Nanobody design against an ATP synthase epsilon chain

A helical surface crowded with glutamates and lysines posed a chemical problem. Its charges offered salt bridges but were costly to shield from water, and the leucines and isoleucines among them called for nonpolar partners. The surface belonged to the ATP synthase epsilon chain of Oceanirhabdus seepicola, and the binder was a 123-residue nanobody. All structures and outcomes here were computed predictions of the interface, and none was measured in a laboratory.

Target sequence: MMKNFKLRILTNDSNVFEGEVVKLFTEDSDGKFEILANHSSLITMIIPCKTRFQSENGEEKILFISKGILKIHNKEVEILCESSEFKEEIDKDRAKKAKERAEKRLTEKSEDIDIKRAKAALLRAEIRLSISE

Starting nanobody: QVQLVETGGGLVQAGGSLRLSCVASGGLSSLLAVGWFRQAPGKERDFVAGIILSSGTTYYQDSVKGRFTISRDNAKNTVYLQMNSLKPEDTAVYYCKAVYRPSGTGSGISDVWGRGTLVTVSS

Co-folded model of the target and the binder:
């Protein structure tokens, strides 16, 4: 009957989005998945990714979502993440500089913790750049 | 698994030249970055030169700047280190390290070290 559900996307500091949507596409460690109104209850860790959702009027929104927790319960979907930006909010120059910094660190560093941090930074920058195009 | 093989090491007199190669093979979809490092006996492994494969941007340790050149052949998944005006203090085991995207993982990023090749510069 109803084909929409309430979506809330939050960080510690802000309410990024709250509203009715018909579908949500996001990603966890097992892969990409879609959420519709009839989805069963779920709690999962999402990974930094391109996320998109479709509002009731058919408008599609695209955003970056960092690492976080996604919870589905009782026709409500809540995402709590470290950071999130809609496509229009992404600073392309800042993301490009972050990519360059991460790439440099990957060539120069040898310690496992430095490499792990640089890989994560590169991934986040690449996702932001792919969204902004 | 991706493997790296360094070649081109050997014995050379001071003032001479060597060209090291780093060849990546195995299950990779793209090679993102390569760094050369060296380790002299009793010393820590130090960065020498690096290249970002998407942009071609290169970086050098100050002590080798102007003498060493890092370059690539994308068709062969190969990175070179041309070492000119070699000095005895350049004597070390040279290692390459690659940062790459494995085949079939989408956005995953991995890294791997080569086994090293010995460069000896005699007076």
């Amino acid at each position: 009957m109803m084909k929409n559900f309430k979506l809330r996307i939050l960080t510690n500091d802000s309410n990024v989005f709250e509203g009715e949507v018909v579908k949500l596409f996001t990603e966890d460690s097992d892969g990409k998945f879609e959420i519709l109104a009839n989805h069963s209850s779920l709690i999962t860790m999402i990974i930094p990714c391109k996320t998109r959702f479709q509002s009731e009027n058919g408008e599609e929104k695209i955003l970056f979502i960092s690492k976080g927790i996604l919870k589905i319960h009782n026709k409500e979907v809540e995402i709590l993440c470290e950071s999130s930006e809609f496509k229009e909010e992404i600073d392309k120059d800042r993301a490009k500089k972050a990519k360059e910094r991460a790439e440099k660190r990957l060539t120069e560093k040898s310690e496992d913790i430095d490499i792990k941090r640089a890989k994560a930074a590169l991934l986040r920058a690449e996702i932001r750049l792919s969204i902004s195009e | 698994q991706v493997q790296l093989v360094e070649t081109g090491g050997g014995l050379v007199q001071a003032g001479g030249s060597l060209r090291l190669s780093c060849v990546a093979s195995g299950g990779l979809s793209s090679l993102l970055a390569v760094g050369w490092f060296r380790q002299a006996p009793g010393k820590e492994r130090d960065f020498v030169a690096g290249i970002i494969l998407s942009s071609g941007t290169t970086y050098y340790q100050d002590s080798v700047k102007g003498r060493f050149t890092i370059s690539r052949d994308n068709a062969k998944n190969t990175v070179y280190l041309q070492m000119n005006s070699l000095k005895p203090e350049d004597t070390a085991v040279y290692y390459c390290k690659a940062v790459y995207r494995p085949s079939g993982t989408g956005s995953g990023i991995s890294d791997v070290w080569g086994r090293g090749t010995l460069v000896t510069v005699s007076s």

Numbering ran sequentially along each chain, without an antibody scheme. Initially, the binder's framework residues Phe37, Phe47 and Trp113 lay against the target stretch from Thr107 to Ser110, and CDR2 met target Glu103 and Lys104. In CDR3, Lys97 hydrogen-bonded to the target backbone, Val99 touched target Leu106, and Arg101 and Asp111 formed salt bridges with target Glu126 and Lys119, respectively. Each mutant was made from the best design so far, the incumbent, and compared with it. All mutations were in the binder.

The mutant with I52L and Y59F in CDR2 and S107K in CDR3 was predicted to bind worse. Binder Ile52 had rested on target Glu103 and Tyr59 on target Lys104, while Ser107 had no steady partner. No reliable pose emerged, so the effects of reshaping a side chain, removing a hydroxyl and adding a charge could not be separated. The starting design remained the incumbent.

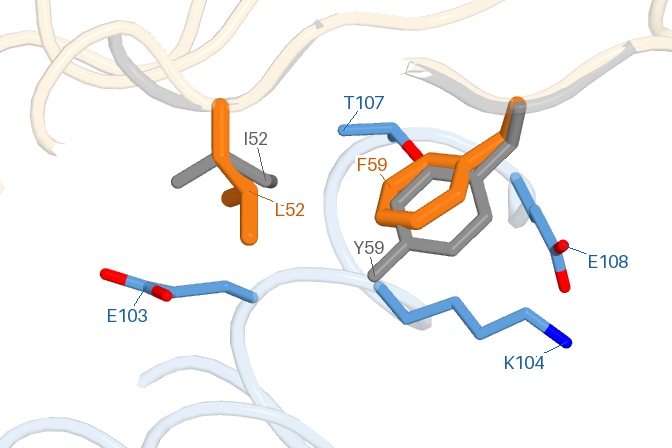
I52L and Y59F, laid onto the earlier pose near target Glu103, Lys104, Thr107 and Glu108, with old side chains gray, new ones orange and target residues blue. Dashes in these pictures mark polar contacts in a single prediction; a bond that most other predictions lack is treated as absent in the text.

With D111L in CDR3, predicted binding was stronger. The aspartate's salt bridge to target Lys119 gave way to leucine packing on target Ile115. Binder Lys97 gained packing and a backbone hydrogen bond at target Thr107, although binder Trp113 left target Ser110. Covering a nonpolar side chain was apparently worth more here than an ion pair competing with water. Leu111 was carried forward.

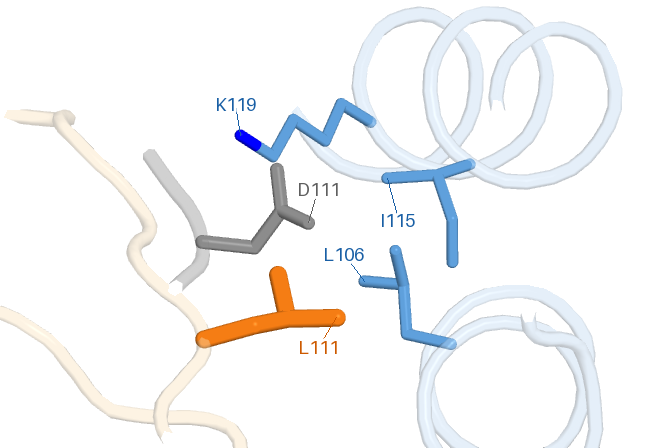
D111L beside target Leu106, Ile115 and Lys119.

I109V, also in CDR3, was predicted to bind more tightly and was kept. Like isoleucine, valine hydrogen-bonded through its backbone to target Lys119 and lay against target Leu122. It also packed on Lys119, and binder Phe37 reached target Thr107. The shorter branched side chain may have let the loop settle more snugly.

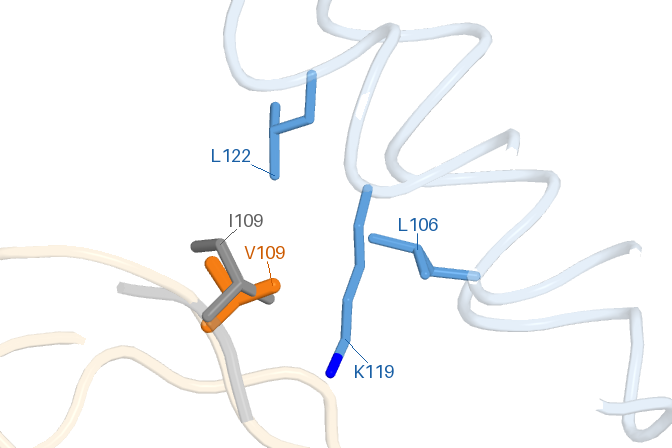
I109V with target Leu106, Lys119 and Leu122.

Combining S110D and L111D in CDR3 made predicted binding far weaker, and both were discarded. Binder Ser110 had lacked a stable contact, whereas Leu111 had covered target Ile115. The mutant could not be placed with confidence. Losing that nonpolar contact and introducing adjacent carboxylates were both plausible costs, though the starting design had accommodated Asp111.

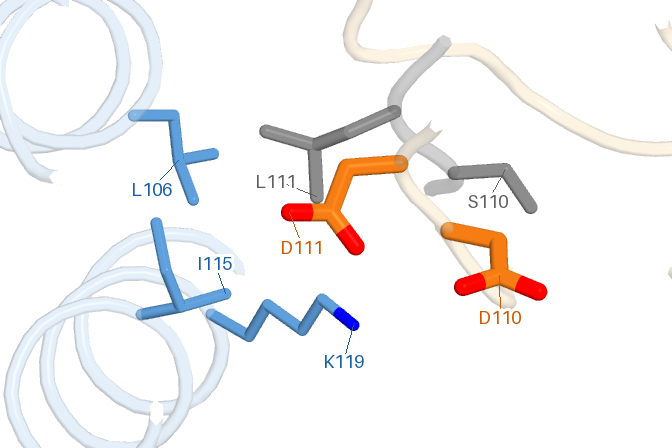
S110D and L111D near target Leu106, Ile115 and Lys119.

A33G in CDR1 together with S107F in CDR3 was predicted to bind better. Binder Ala33 had grazed target Glu103 and Thr107, and glycine grazed only the latter. Where serine had made no lasting contact, binder Phe107 spread across target Leu123, Glu126 and Ile127, a helical patch whose aliphatic surface suited an aromatic ring. Binder Trp113 regained target Ser110, while Phe37 lost its packing on target Thr107 and Val109 on target Lys119. The ring seemed the likelier source of the gain, but neither mutation was tested alone. Both entered the incumbent.

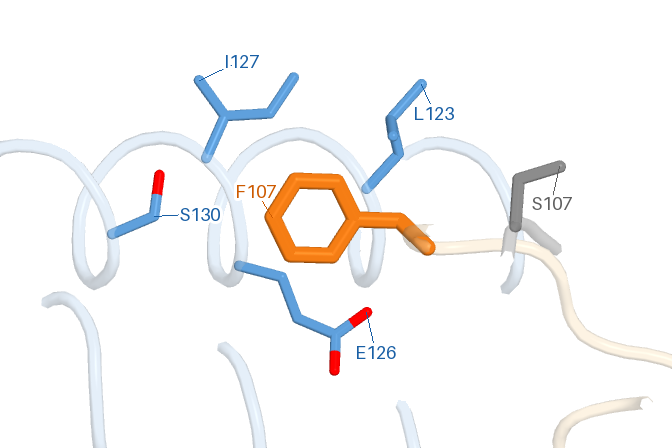
S107F with target Leu123, Glu126, Ile127 and Ser130.

The mutant carrying G33Y in CDR1, T57N in CDR2 and V109Q in CDR3 was predicted to bind much more weakly. In the incumbent, Gly33 had skimmed target Thr107, Thr57 had hydrogen-bonded to target Glu100, and Val109 had rested on target Leu122. With no trustworthy pose, crowding by tyrosine or a polar amide beside the leucine could only be suspected. None was retained.

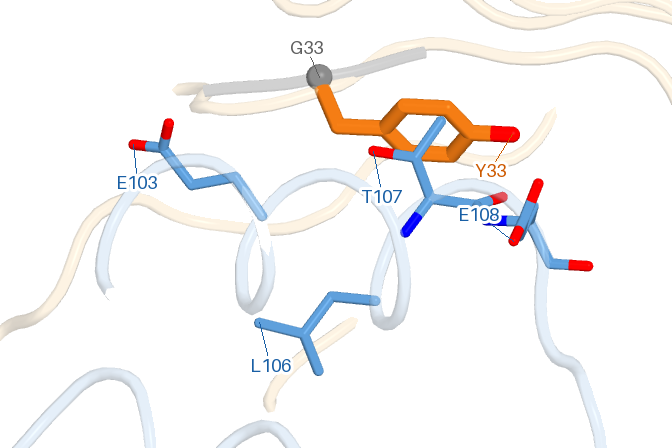
G33Y, laid onto the earlier pose near target Glu103, Leu106, Thr107 and Glu108.

L111M in CDR3 left predicted binding about the same. Methionine packed on target Ile115 just as leucine had, suggesting that this position accepted more than one nonpolar shape of similar size. The incumbent kept its leucine.

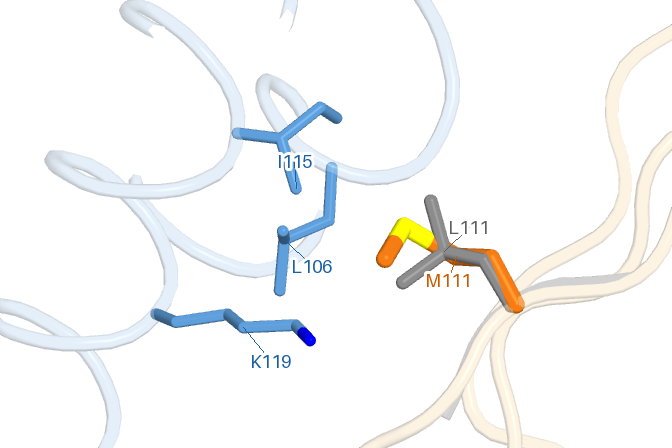
L111M beside target Leu106, Ile115 and Lys119.

For G50T in CDR2 with K97R and L111R in CDR3, predicted binding was much weaker. Binder Gly50 had only brushed target Thr107, whereas threonine pressed on Thr107 and Glu108. Binder Lys97 had hydrogen-bonded to the backbone of target Leu106, Thr107 and Lys109; arginine lost the Leu106 bond and the packing on Thr107. Binder Arg111 still touched target Ile115 and bonded to the backbone of target Leu106 and Lys109. Binder Ser54 and Val99 gained contacts too, so the contacts did not readily explain the drop. Two bulky cations may have competed for a backbone site that one lysine had filled well. The mutant was set aside.

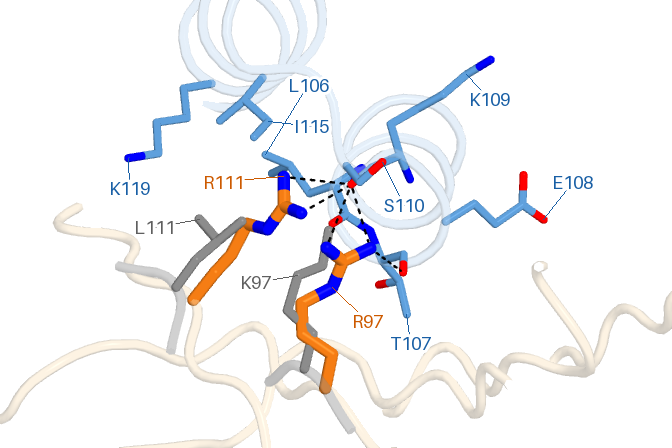
K97R and L111R with target Leu106, Thr107, Glu108, Lys109, Ser110, Ile115 and Lys119.

R101V in CDR3 was predicted to bind far worse. Arginine's salt bridge to target Glu126 disappeared, and the short, uncharged valine found no steady partner. Renewed packing of binder Val109 on target Lys119 did not compensate. As a lone mutation, this pointed to a real role in the model for a long cation reaching Glu126, and Arg101 stayed.

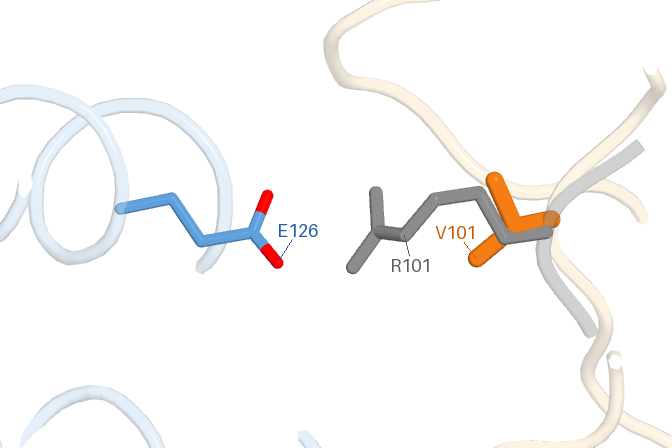
R101V and target Glu126.

The CDR2 pair G50R and T57K was predicted to bind more weakly and was dropped. Unlike the tiny glycine, binder Arg50 packed on target Thr107 and Glu108 and formed a salt bridge with the latter, but it also approached the positive target Lys104. Binder Lys57 lost threonine's hydrogen bond to target Glu100 without replacing it. Binder Leu32 and Phe37 gained packing, Tyr59 shifted from target Lys104 to Glu108, and Lys97 lost its bond to target Thr107. Repulsion and lost hydrogen bonds may have outweighed the new ion pair.

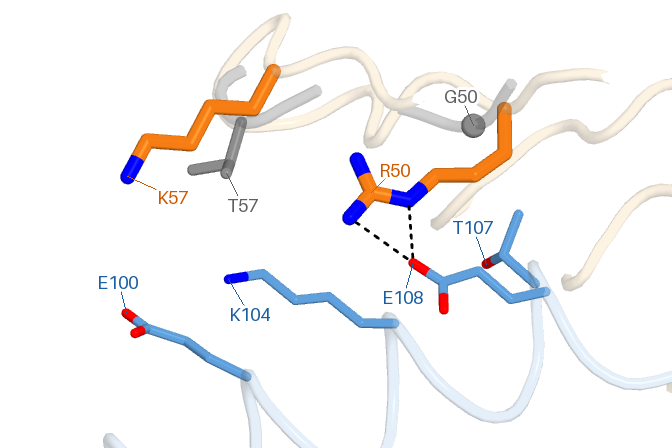
G50R and T57K among target Glu100, Lys104, Thr107 and Glu108.

Predicted binding was stronger with L32I in CDR1, Y59W in CDR2 and L111I in CDR3. Binder Ile32 packed on target Glu103, which leucine had only grazed, and Ile111 maintained the contact with target Ile115. Binder Trp59 kept tyrosine's contact with target Lys104, extended over Thr107 and Glu108, and hydrogen-bonded to Glu108. An indole could both cover the carbon portions of these side chains and donate a hydrogen bond, which made it an attractive explanation, though it was not isolated. All three were carried forward.

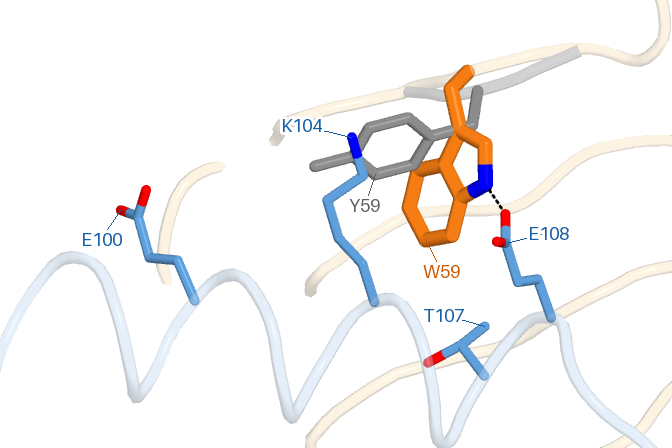
Y59W with target Glu100, Lys104, Thr107 and Glu108.

I32Q in CDR1 with I52P and S55T in CDR2 was predicted to bind much worse. Glutamine kept only a glancing contact with target Glu103, and proline lost binder Ile52's packing on target Glu103 and Lys104. Binder Thr55 sat closer against target Glu100 than serine had, and Ser54 gained a hydrogen bond to target Glu103. These gains apparently could not replace the isoleucines, and proline may also have distorted the loop. The incumbent stood.

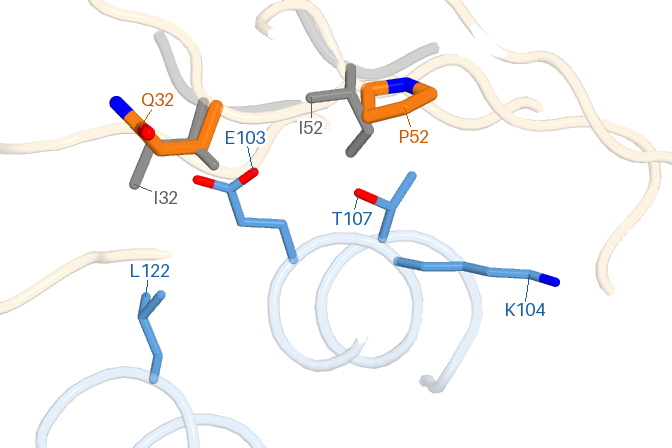
I32Q and I52P near target Glu103, Lys104, Thr107 and Leu122.

The mutant with G50N in CDR2 and V109I and I111V in CDR3 was predicted to bind far more weakly and was not kept. Asparagine packed on and hydrogen-bonded to target Thr107, but binder Trp59 lost its contact with that threonine and its bond to target Glu108, and Ile52 left target Lys104. Binder Ile109 packed on target Lys119 and Leu122 without valine's backbone hydrogen bond, while Val111 scarcely reached target Ile115. Filling position 50 may have displaced its neighbours, and shortening position 111 may have added to the loss.

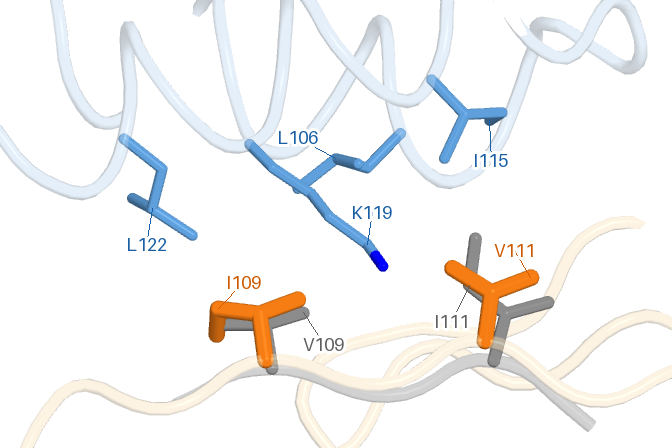
V109I and I111V with target Leu106, Ile115, Lys119 and Leu122.

With I32A in CDR1 and I52E in CDR2, predicted binding was weaker. Alanine still touched target Glu103, but glutamate exchanged isoleucine's packing on target Glu103 and Lys104 for a probably repulsive approach to Glu103. Binder Arg101 gained a salt bridge to target Glu103 while nearing the like-charged target Lys99. Binder Phe37 gained target Lys109, and Ile111 lost target Ile115, suggesting a wider shift. Neither mutation was adopted.

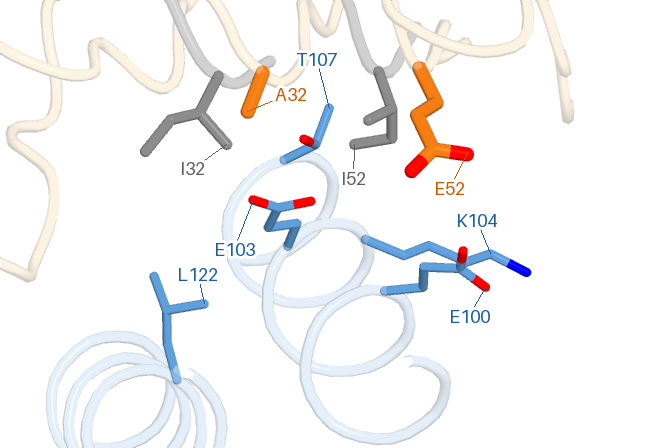
I32A and I52E near target Glu100, Glu103, Lys104, Thr107 and Leu122.

I32G and G35L in CDR1 with R101Q in CDR3 were predicted to bind far worse and were rejected. Binder Ile32 had packed on target Glu103, Gly35 had lain just within reach of target Thr107, and Arg101 had paired with target Glu126. No dependable pose was obtained. Removing the charge echoed R101V, although lost packing or crowding by leucine could also have contributed.

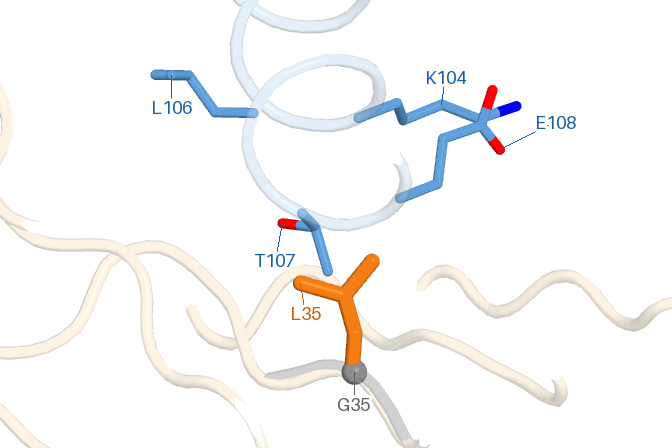
G35L, laid onto the earlier pose near target Lys104, Leu106, Thr107 and Glu108.

The best design overall carried L32I, A33G, Y59W, S107F, I109V and D111I. It was predicted to bind far better than the start, with a confidently modelled interface.

Final nanobody: QVQLVETGGGLVQAGGSLRLSCVASGGLSSLIGVGWFRQAPGKERDFVAGIILSSGTTWYQDSVKGRFTISRDNAKNTVYLQMNSLKPEDTAVYYCKAVYRPSGTGFGVSIVWGRGTLVTVSS

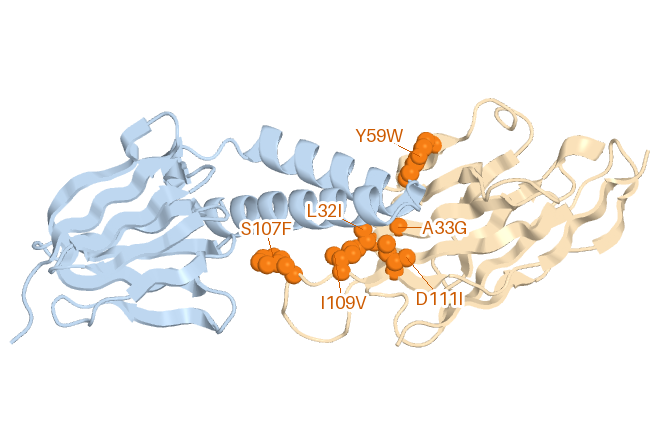
The whole final complex, with the target pale blue, the binder pale orange and side chains that differed from the start as orange spheres.

The predictions favored nonpolar coverage of this charged surface, anchored by selected polar contacts. In CDR3, that meant binder Arg101 paired with target Glu126, Lys97 bonded to the backbone of target Leu106, Thr107 and Lys109, valine at 109 beside target Lys119, and leucine, methionine or isoleucine at 111 against target Ile115. The best design also placed Phe107 on target Leu123 and Ile127, Trp59 across target Lys104, Thr107 and Glu108, and isoleucines at 32 and 52 on target Glu103, although these preferences came from combined mutations. Binder Val99 and framework residues Phe37, Phe47 and Trp113 supplied packing but were never varied.

The predictions most clearly disfavored losing Arg101, and preferred leucine to aspartate at 111. With less certainty, they argued against charged or shortened side chains at 111 generally, bulk at binder glycines 33, 35 and 50 near target Thr107, proline or an acid at 52, and any new charge that reached an opposite charge only by approaching a like one.